The target was a DUF6894 domain-containing protein, or possibly one domain of it, and the binder was a 125-residue nanobody.

Target sequence: MPRYHFHFREGGRTTKDLEGTELADEEEAVREAMFAAKEMIAHALLRGEPVPRGAEFDVTDSEGRHLYSFQFSFAADYSIAVL

Starting nanobody: QVQLQESGGGLVQPGGSLRLSCAASGLTLRPLIMGWFRQAPGKEREFVAMIITIDGSTDYADSVKGRFTISRDNGKNTVYLQMDSLKPEDTAVYYCAATRSLTPYYYEPEFYDSWGQGTQVTVSS

Structure prediction before any mutation:
């Protein structure tokens, strides 16, 4: 199965996902990124911390090629069927 | 890079219908948002409709709600814009656009990575 990396970017800083996640394809990687973003938003809310609306995931393959971008502001404001 | 080709434009009388198609080719990756914009002479390009490719969610400009419908085929390579109850003010060049970003700014042209060359729609008696 392909391995995807979900690098977190906020305020010009990047936190790299060095381990990555094996997923079936790019559509699964998109759904995983949205789910992870919503989890981080929910965690911030529960802790009383600022929601990272200005952040995004940069999703890459194992060779570091950029595949997709996910703005947390989209995840915070929109529901996409993840079923 | 993604290449987008619009088709289906033409001349139609007020109240008529047209169906635009946007074929995507050269894809190594599917876009996450596909949309339609239009540009009348002397005006800026304006948002018409968008579809999120993974779940089919849509949004429309207020001026076209209830008259226009965006859709995708099962293969996800072609996007359509069904335009009903056409008015003279719908006259414009219609552009297909695509992006690999999920962004709340999908109504802004600068957030799209790829553009078609446009197809003319003219609504006139």
């Amino acid at each position: 199965m392909p391995r995807y990396h979900f690098h977190f970017r906020e305020g010009g800083r990047t936190t790299k996902d060095l381990e990555g996640t094996e997923l079936a394809d790019e559509e699964e990687a998109v759904r995983e990124a949205m789910f992870a973003a919503k989890e981080m938003i929910a965690h911030a809310l529960l802790r009383g911390e600022p929601v990272p609306r200005g952040a995004e995931f940069d999703v890459t393959d194992s060779e570091g090629r950029h595949l997709y971008s996910f703005q947390f502001s989209f995840a915070a404001d929109y529901s996409i069927a993840v079923l | 890079q993604v290449q987008l080709q619009e088709s289906g434009g033409g001349l139609v009388q007020p109240g008529g219908s047209l169906r635009l198609s946007c074929a995507a080719s050269g894809l190594t990756l599917r876009p996450l948002i596909m949309g339609w914009f239009r540009q009348a002479p002397g005006k800026e390009r304006e948002f018409v409709a968008m579809i999120i490719t993974i779940d089919g969610s849509t949004d429309y400009a207020d001026s076209v709600k209830g008259r226009f419908t965006i859709s995708r085929d099962n293969g996800k390579n072609t996007v359509y814009l069904q335009m009903d109850s056409l008015k003279p003010e719908d006259t414009a060049v219609y552009y297909c656009a695509a992006t690999r970003s999920l962004t709340p700014y999908y109504y802004e042209p600068e957030f799209y990575d790829s553009w078609g060359q446009g197809t003319q729609v003219t609504v006139s008696s």

The target's site centred on a strand from Leu67 to Gln71. Beside it lay a helical face bearing Glu26, Glu27, Val30 and Arg31, and beyond it came helical Ser73, Phe74 and Asp77, then a loop from Tyr78 to Ala81. Numbering is sequential along each chain, without an antibody scheme. All structures and binding effects here came from computation, not measurement.

Each trial mutated the template, meaning the best nanobody so far, beginning with the starting sequence.

## Trial 1

L32V/I52P/R100T touched all three CDRs. Leu32 had packed on target Val30 and Tyr68, and Ile52 on Phe74 and Ile80, while Arg100 lay against Tyr68 and hydrogen-bonded to the backbone of Leu67 and Ser69. The predicted call was binding greatly weakened relative to the template. No reliable pose emerged, perhaps because three contacting side chains shrank together.

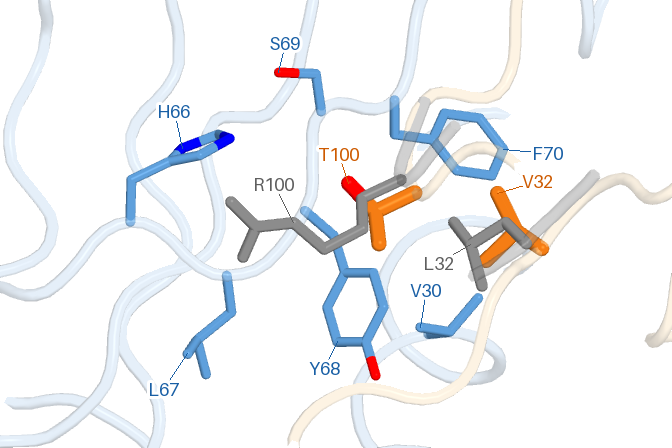
R100T and L32V near target Val30 and Leu67 to Phe70, with old side chains gray, new ones orange and target residues blue. These views use one predicted model apiece and draw its polar contacts as dashes; a bond that most other predictions lack is treated as absent in the text.

## Trial 2

L32Y/I54L/D55Y changed Leu32 along with Ile54, which made a backbone hydrogen bond to target Arg31, and Asp55, which rested on Ile80. On this prediction, the mutations would make binding far weaker. The nanobody could not be placed confidently, and the two tyrosines may have been too bulky.

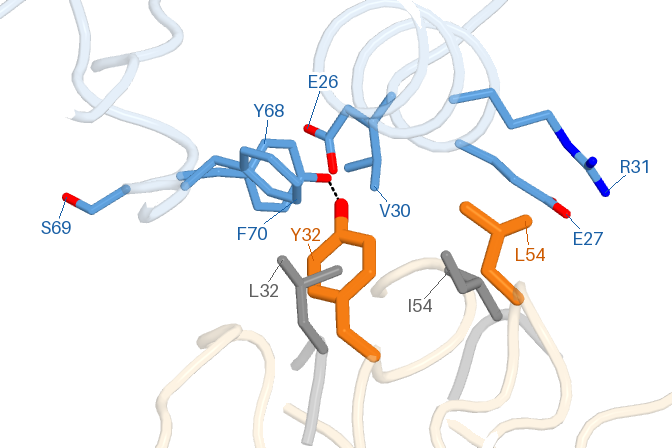
I54L and L32Y near target Glu27, Val30, Arg31 and Tyr68.

## Trial 3

R30H/L32M/R100K revisited Leu32 and Arg100 and replaced Arg30, which formed a salt bridge with target Glu27 and a backbone hydrogen bond to Tyr68. Following these mutations, the nanobody was predicted to bind much more weakly, with no dependable pose. Histidine is shorter than arginine and mostly neutral, so it could plausibly have given up the salt bridge.

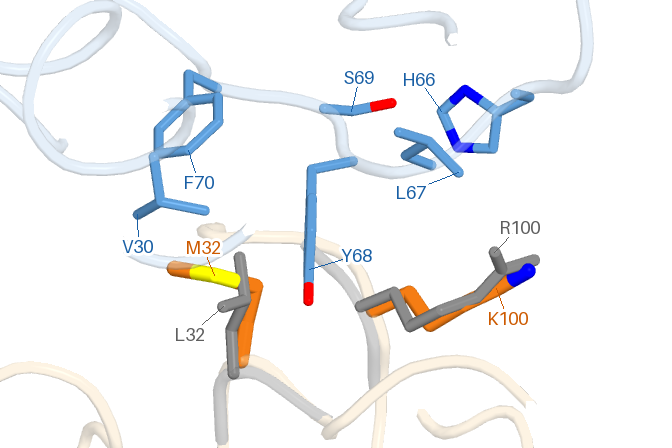
R100K and L32M near target Val30, Leu67, Tyr68 and Ser69.

## Trial 4

P104G/Y105I/F111R lay entirely in CDR3. Pro104 had packed on target Gln71, Ser73 and Phe74, Tyr105 grazed Gln71, and Phe111 had no steady partner. This variant was a stronger predicted binder and became the template.

Gly104 made a backbone hydrogen bond to target Ser73, while Ile105 brushed Ser73 and Arg111 brushed Gln71. The pose shifted, so that binder Ile54 packed on Glu27, Arg100 formed a salt bridge with Glu26, and Ser101 hydrogen-bonded to Gln71. Binder Leu29 left Glu26 and Tyr68, and Arg30 lost its salt bridge. Glycine offers flexibility and a backbone NH that proline lacks, which may have let the loop settle, though its contribution was not isolated.

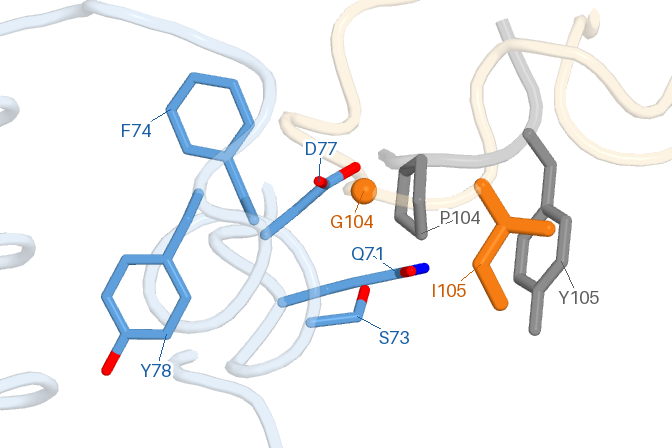
P104G and Y105I near target Gln71, Ser73 and Phe74.

## Trial 5

T53V/S101H/T103S altered Thr53, which had no steady contact, and Ser101 and Thr103, both hydrogen-bonded to target Gln71, with Thr103 also packing on it. Predicted binding was impaired. His101 hydrogen-bonded to target Ser69 instead, Ser103 kept only the hydrogen bond, and Val53 found no partner. Binder Arg100 lost its backbone pairing with Ser69, which may have loosened the hold on the strand.

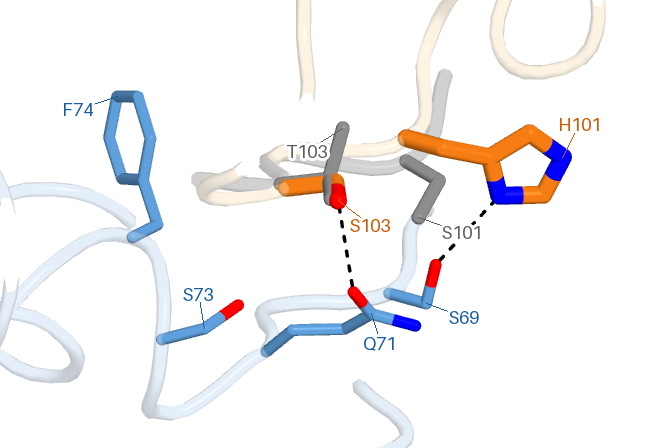
T103S and S101H near target Ser69 and Gln71.

## Trial 6

I54Q/R100P/L102T replaced Ile54, now on target Glu27 and Val30, Arg100 with its Glu26 salt bridge, and Leu102. That leucine packed among target Val30, Tyr68, Phe70 and Phe74 and paired its backbone with Ser69 and Gln71. The computed verdict was binding sharply weakened, without a credible pose. Proline lacks both the charge and the backbone NH of arginine, and threonine would probably underfill the hydrophobic pocket.

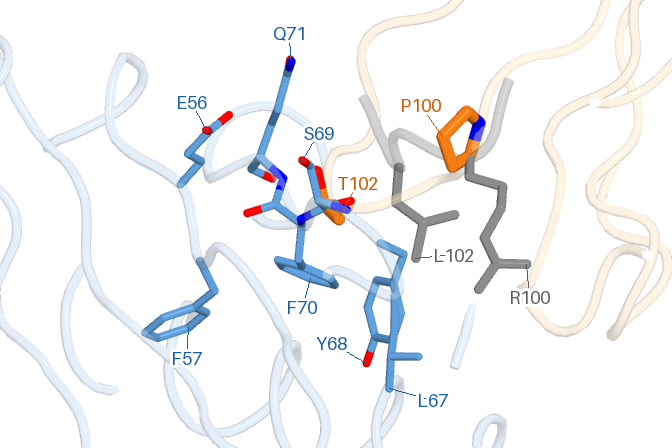
L102T and R100P laid onto the template's pose, near target Leu67 to Gln71.

## Trial 7

S101H/T103S/Y106N again changed the two partners of target Gln71, this time with Tyr106, which packed on Ile80. The prediction was that this would make binding stronger, and the variant became the template.

His101 hydrogen-bonded to target Ser69 and packed on Gln71, Ser103 both bonded to and packed on Gln71, and Asn106 had no steady contact. The pose shifted, bringing binder Ile52 onto Tyr78. This variant differed from trial 5 only in having Y106N instead of T53V, so removing the tyrosine may have allowed a better seating.

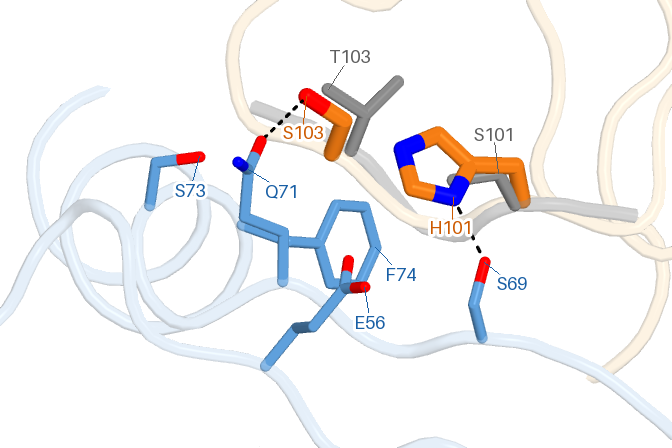
T103S and S101H near target Ser69, Gln71 and Ser73.

## Trial 8

I54L/S103L/G104L put leucine in place of Ile54, on target Glu27 and Val30, Ser103, on Gln71, and Gly104, bonded to Ser73. The resulting nanobody was expected to bind far more weakly and had no trustworthy pose. Two large side chains may have crowded CDR3 where it ran close to the target.

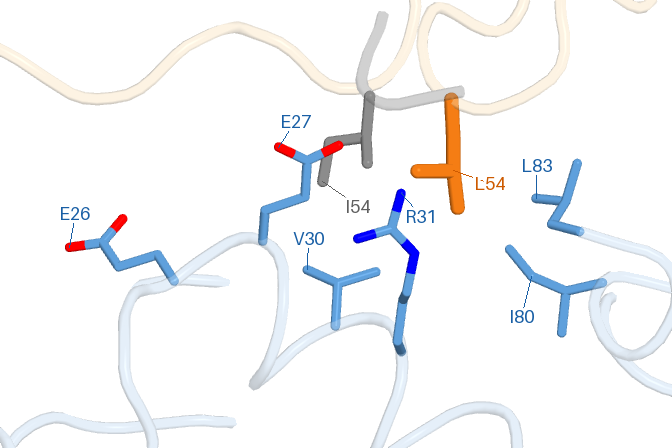
I54L near target Glu26, Glu27, Val30 and Arg31.

## Trial 9

I54L/D59E/L102Q changed Ile54 on the target helix, Asp59, which had no steady contact, and Leu102 in the pocket. The variant was a much weaker predicted binder than the template, and its placement was uncertain. A polar amide, like the earlier threonine, would probably suit those aromatic surroundings poorly.

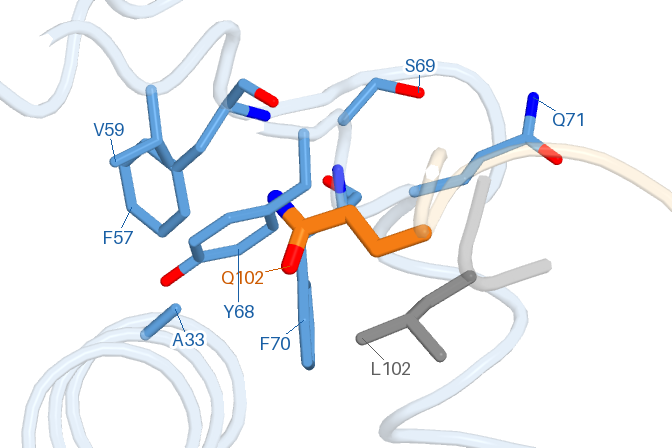
L102Q laid onto the template's pose, near target Tyr68, Ser69, Phe70 and Gln71.

## Trial 10

L29S/H101S/R111N replaced Leu29 and Arg111, which grazed target Leu67 and Gln71 respectively, and His101, which engaged Ser69 and Gln71. Modelled binding was severely impaired.

Ser29 only brushed target Glu26, Leu67 and Tyr68, Ser101 barely reached Ser69, and Asn111 had no steady partner. Binder Arg100 lost its Glu26 salt bridge. New contacts from binder Leu32 to Val30, Ile54 to Arg31 and Arg100 to Tyr68 apparently did not make up for the lost polar interactions.

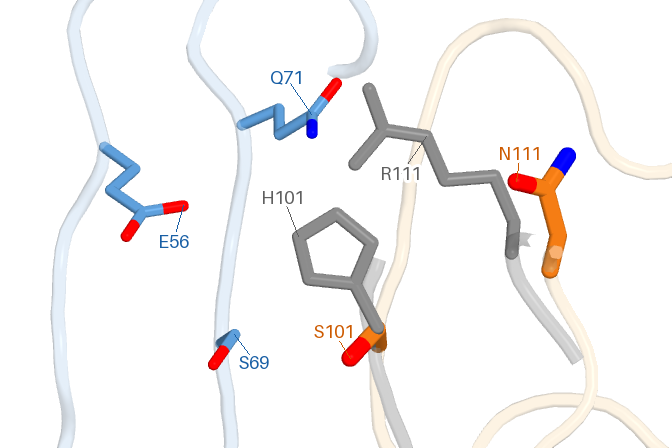
H101S and R111N near target Ser69 and Gln71.

## Trial 11

S57I/S103Q/G104R altered Ser57, which lacked a steady contact, and the Ser103 and Gly104 pair against target Gln71 and Ser73. The predicted call was binding greatly weakened, and no convincing complex formed. As in trial 8, long side chains may have found too little room here.

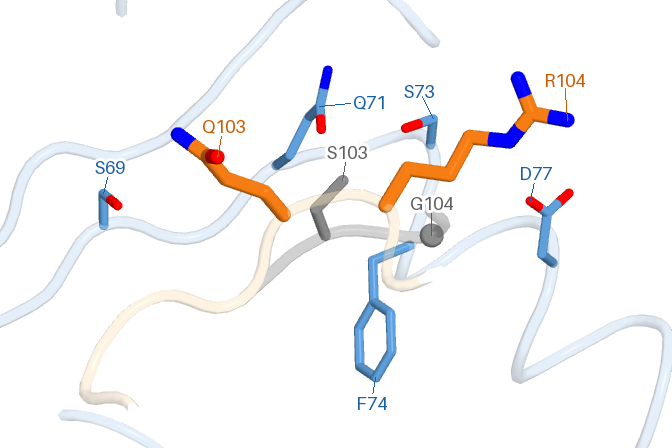
G104R and S103Q near target Gln71, Ser73, Phe74 and Asp77.

## Trial 12

L32N/S103A/G104A put alanines at the same pair and replaced Leu32, which packed on target Tyr68. By this prediction, binding would be far weaker, with the pose unresolved. Bulk alone seemed an unlikely explanation. Losing the serine hydroxyl, glycine's flexibility or the leucine's hydrophobic contact could each have contributed.

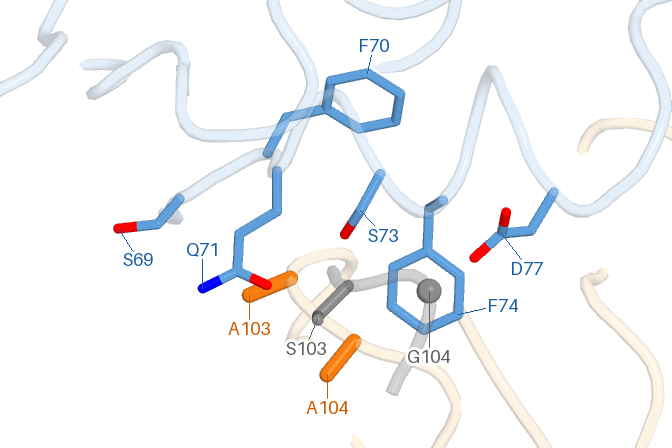
S103A and G104A near target Gln71, Ser73 and Phe74.

## Trial 13

L32F/I33V/I54T changed Leu32 on target Tyr68, Ile33, which grazed Phe74, and Ile54 on Glu27 and Val30. Afterwards the nanobody was predicted to bind much more weakly and could not be docked reliably. Phenylalanine kept position 32 hydrophobic, so shape may have mattered there, although the other two mutations also trimmed nonpolar surface.

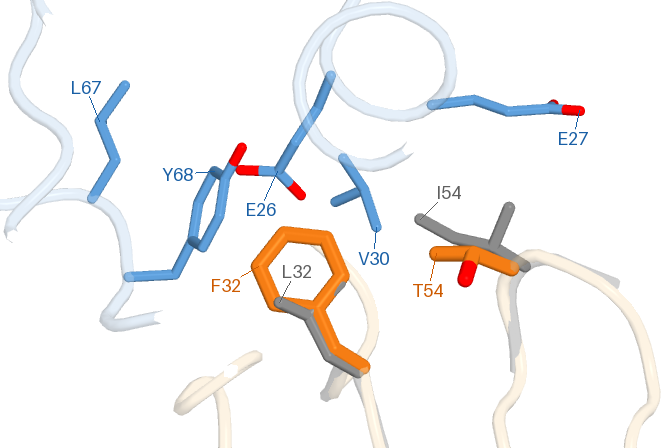
I54T and L32F laid onto the template's pose, near target Glu27, Val30 and Tyr68.

## Trial 14

I33G/I52T/I54T replaced three isoleucines, Ile33 near target Phe74, Ile52 on Phe74 and Tyr78, and Ile54 on the helix. This was a far weaker binder in the model, without a settled pose. Glycine and threonine probably left too little nonpolar surface to cover these target residues.

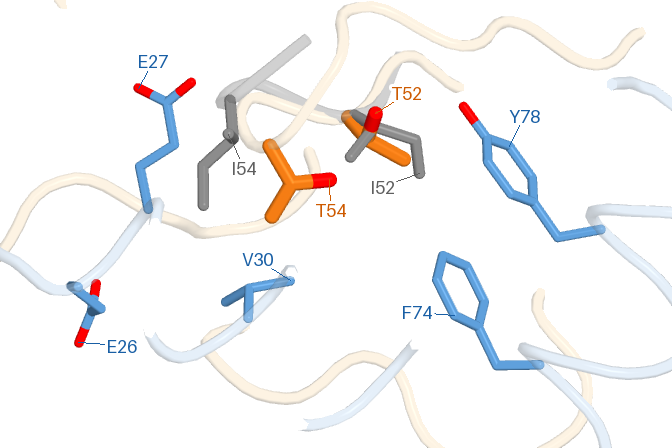
I54T and I52T laid onto the template's pose, near target Glu27, Val30, Phe74 and Tyr78.

## Trial 15

T53V/T58A/I105N changed two CDR2 residues and one in CDR3, none in steady contact with the target. Predicted binding was improved, and the variant became the template. The new residues made no steady contacts either, so the interface did not explain the gain. The result did show that Val53, also present in trial 5, could be accommodated.

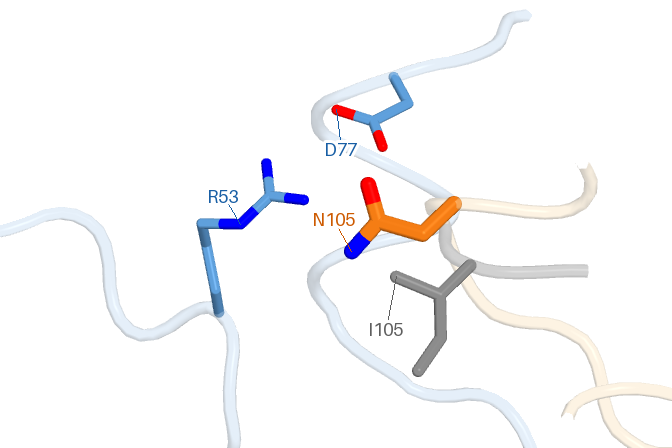
I105N near target Arg53 and Asp77.

## Trial 16

I52V/I54L/S103R altered Ile52 on target Phe74 and Tyr78, Ile54 on Glu27 and Val30, and Ser103 on Gln71. The computed verdict was binding greatly weakened, with no reliable pose. Arginine may have crowded position 103, while the subtler CDR2 changes could have disturbed packing.

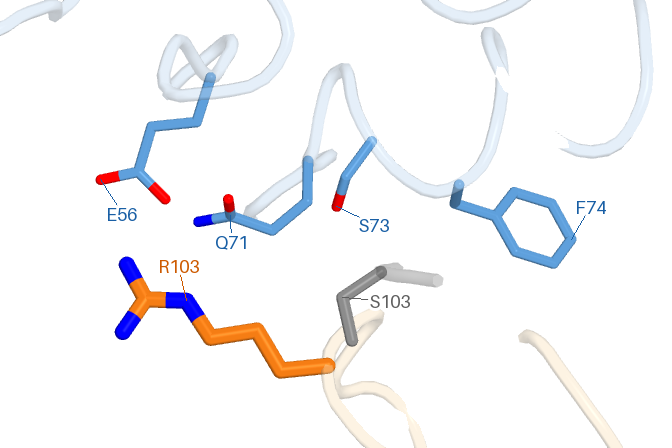
S103R near target Glu56, Gln71, Ser73 and Phe74.

## The resulting design

The best design came from trial 15 and carried T53V/T58A/S101H/T103S/P104G/Y105N/Y106N/F111R. Its predicted binding was far better than the starting nanobody's, and its interface was modelled confidently.

Final nanobody: QVQLQESGGGLVQPGGSLRLSCAASGLTLRPLIMGWFRQAPGKEREFVAMIIVIDGSADYADSVKGRFTISRDNGKNTVYLQMDSLKPEDTAVYYCAATRHLSGNNYEPERYDSWGQGTQVTVSS

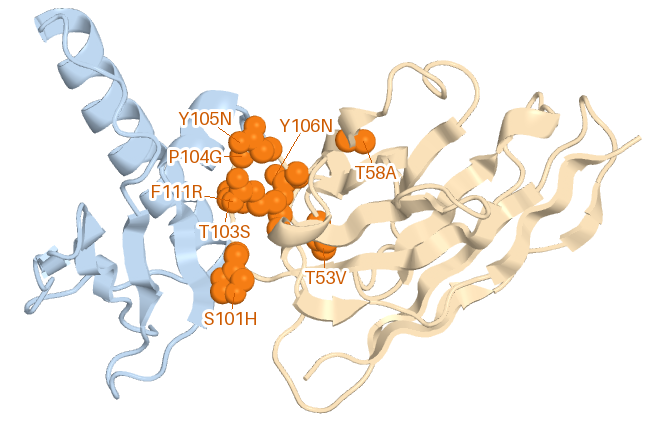
The final complex, with the target pale blue, the binder pale orange and side chains that differ from the start shown as orange spheres.

## What this target wants

Mutations always came in threes, so the preferences at single positions remained inferences. The predictions favored a CDR3 running along the target strand, with binder Leu102 pairing its backbone with Ser69 and Gln71 and packing among Val30, Tyr68, Phe70 and Phe74. Around that leucine, they favored a positive Arg100 reaching target Glu26, a hydrogen-bonding His101 at Ser69, a small Ser103 against Gln71 and a flexible Gly104 at Ser73. Asparagine suited binder positions 105 and 106, which made no steady contact.

Elsewhere the favored contacts were mostly aliphatic, with binder Leu29 on target Leu67, Leu32 on Tyr68, Ile33 and Ile52 on Phe74, Met50 and Ile52 on Tyr78, and Ile54 on Glu27 and Val30. Binder Asp55 lay against Ile80 and Ala81, bonding to the latter's backbone, and framework Lys76 formed a salt bridge with Glu27.

The predictions argued against polar residues at binder position 102, bulk at 103 and 104, and replacing Leu32, Ile52, Ile54 or Arg100. Every variant with such a change fared far worse, even when the substitution looked conservative.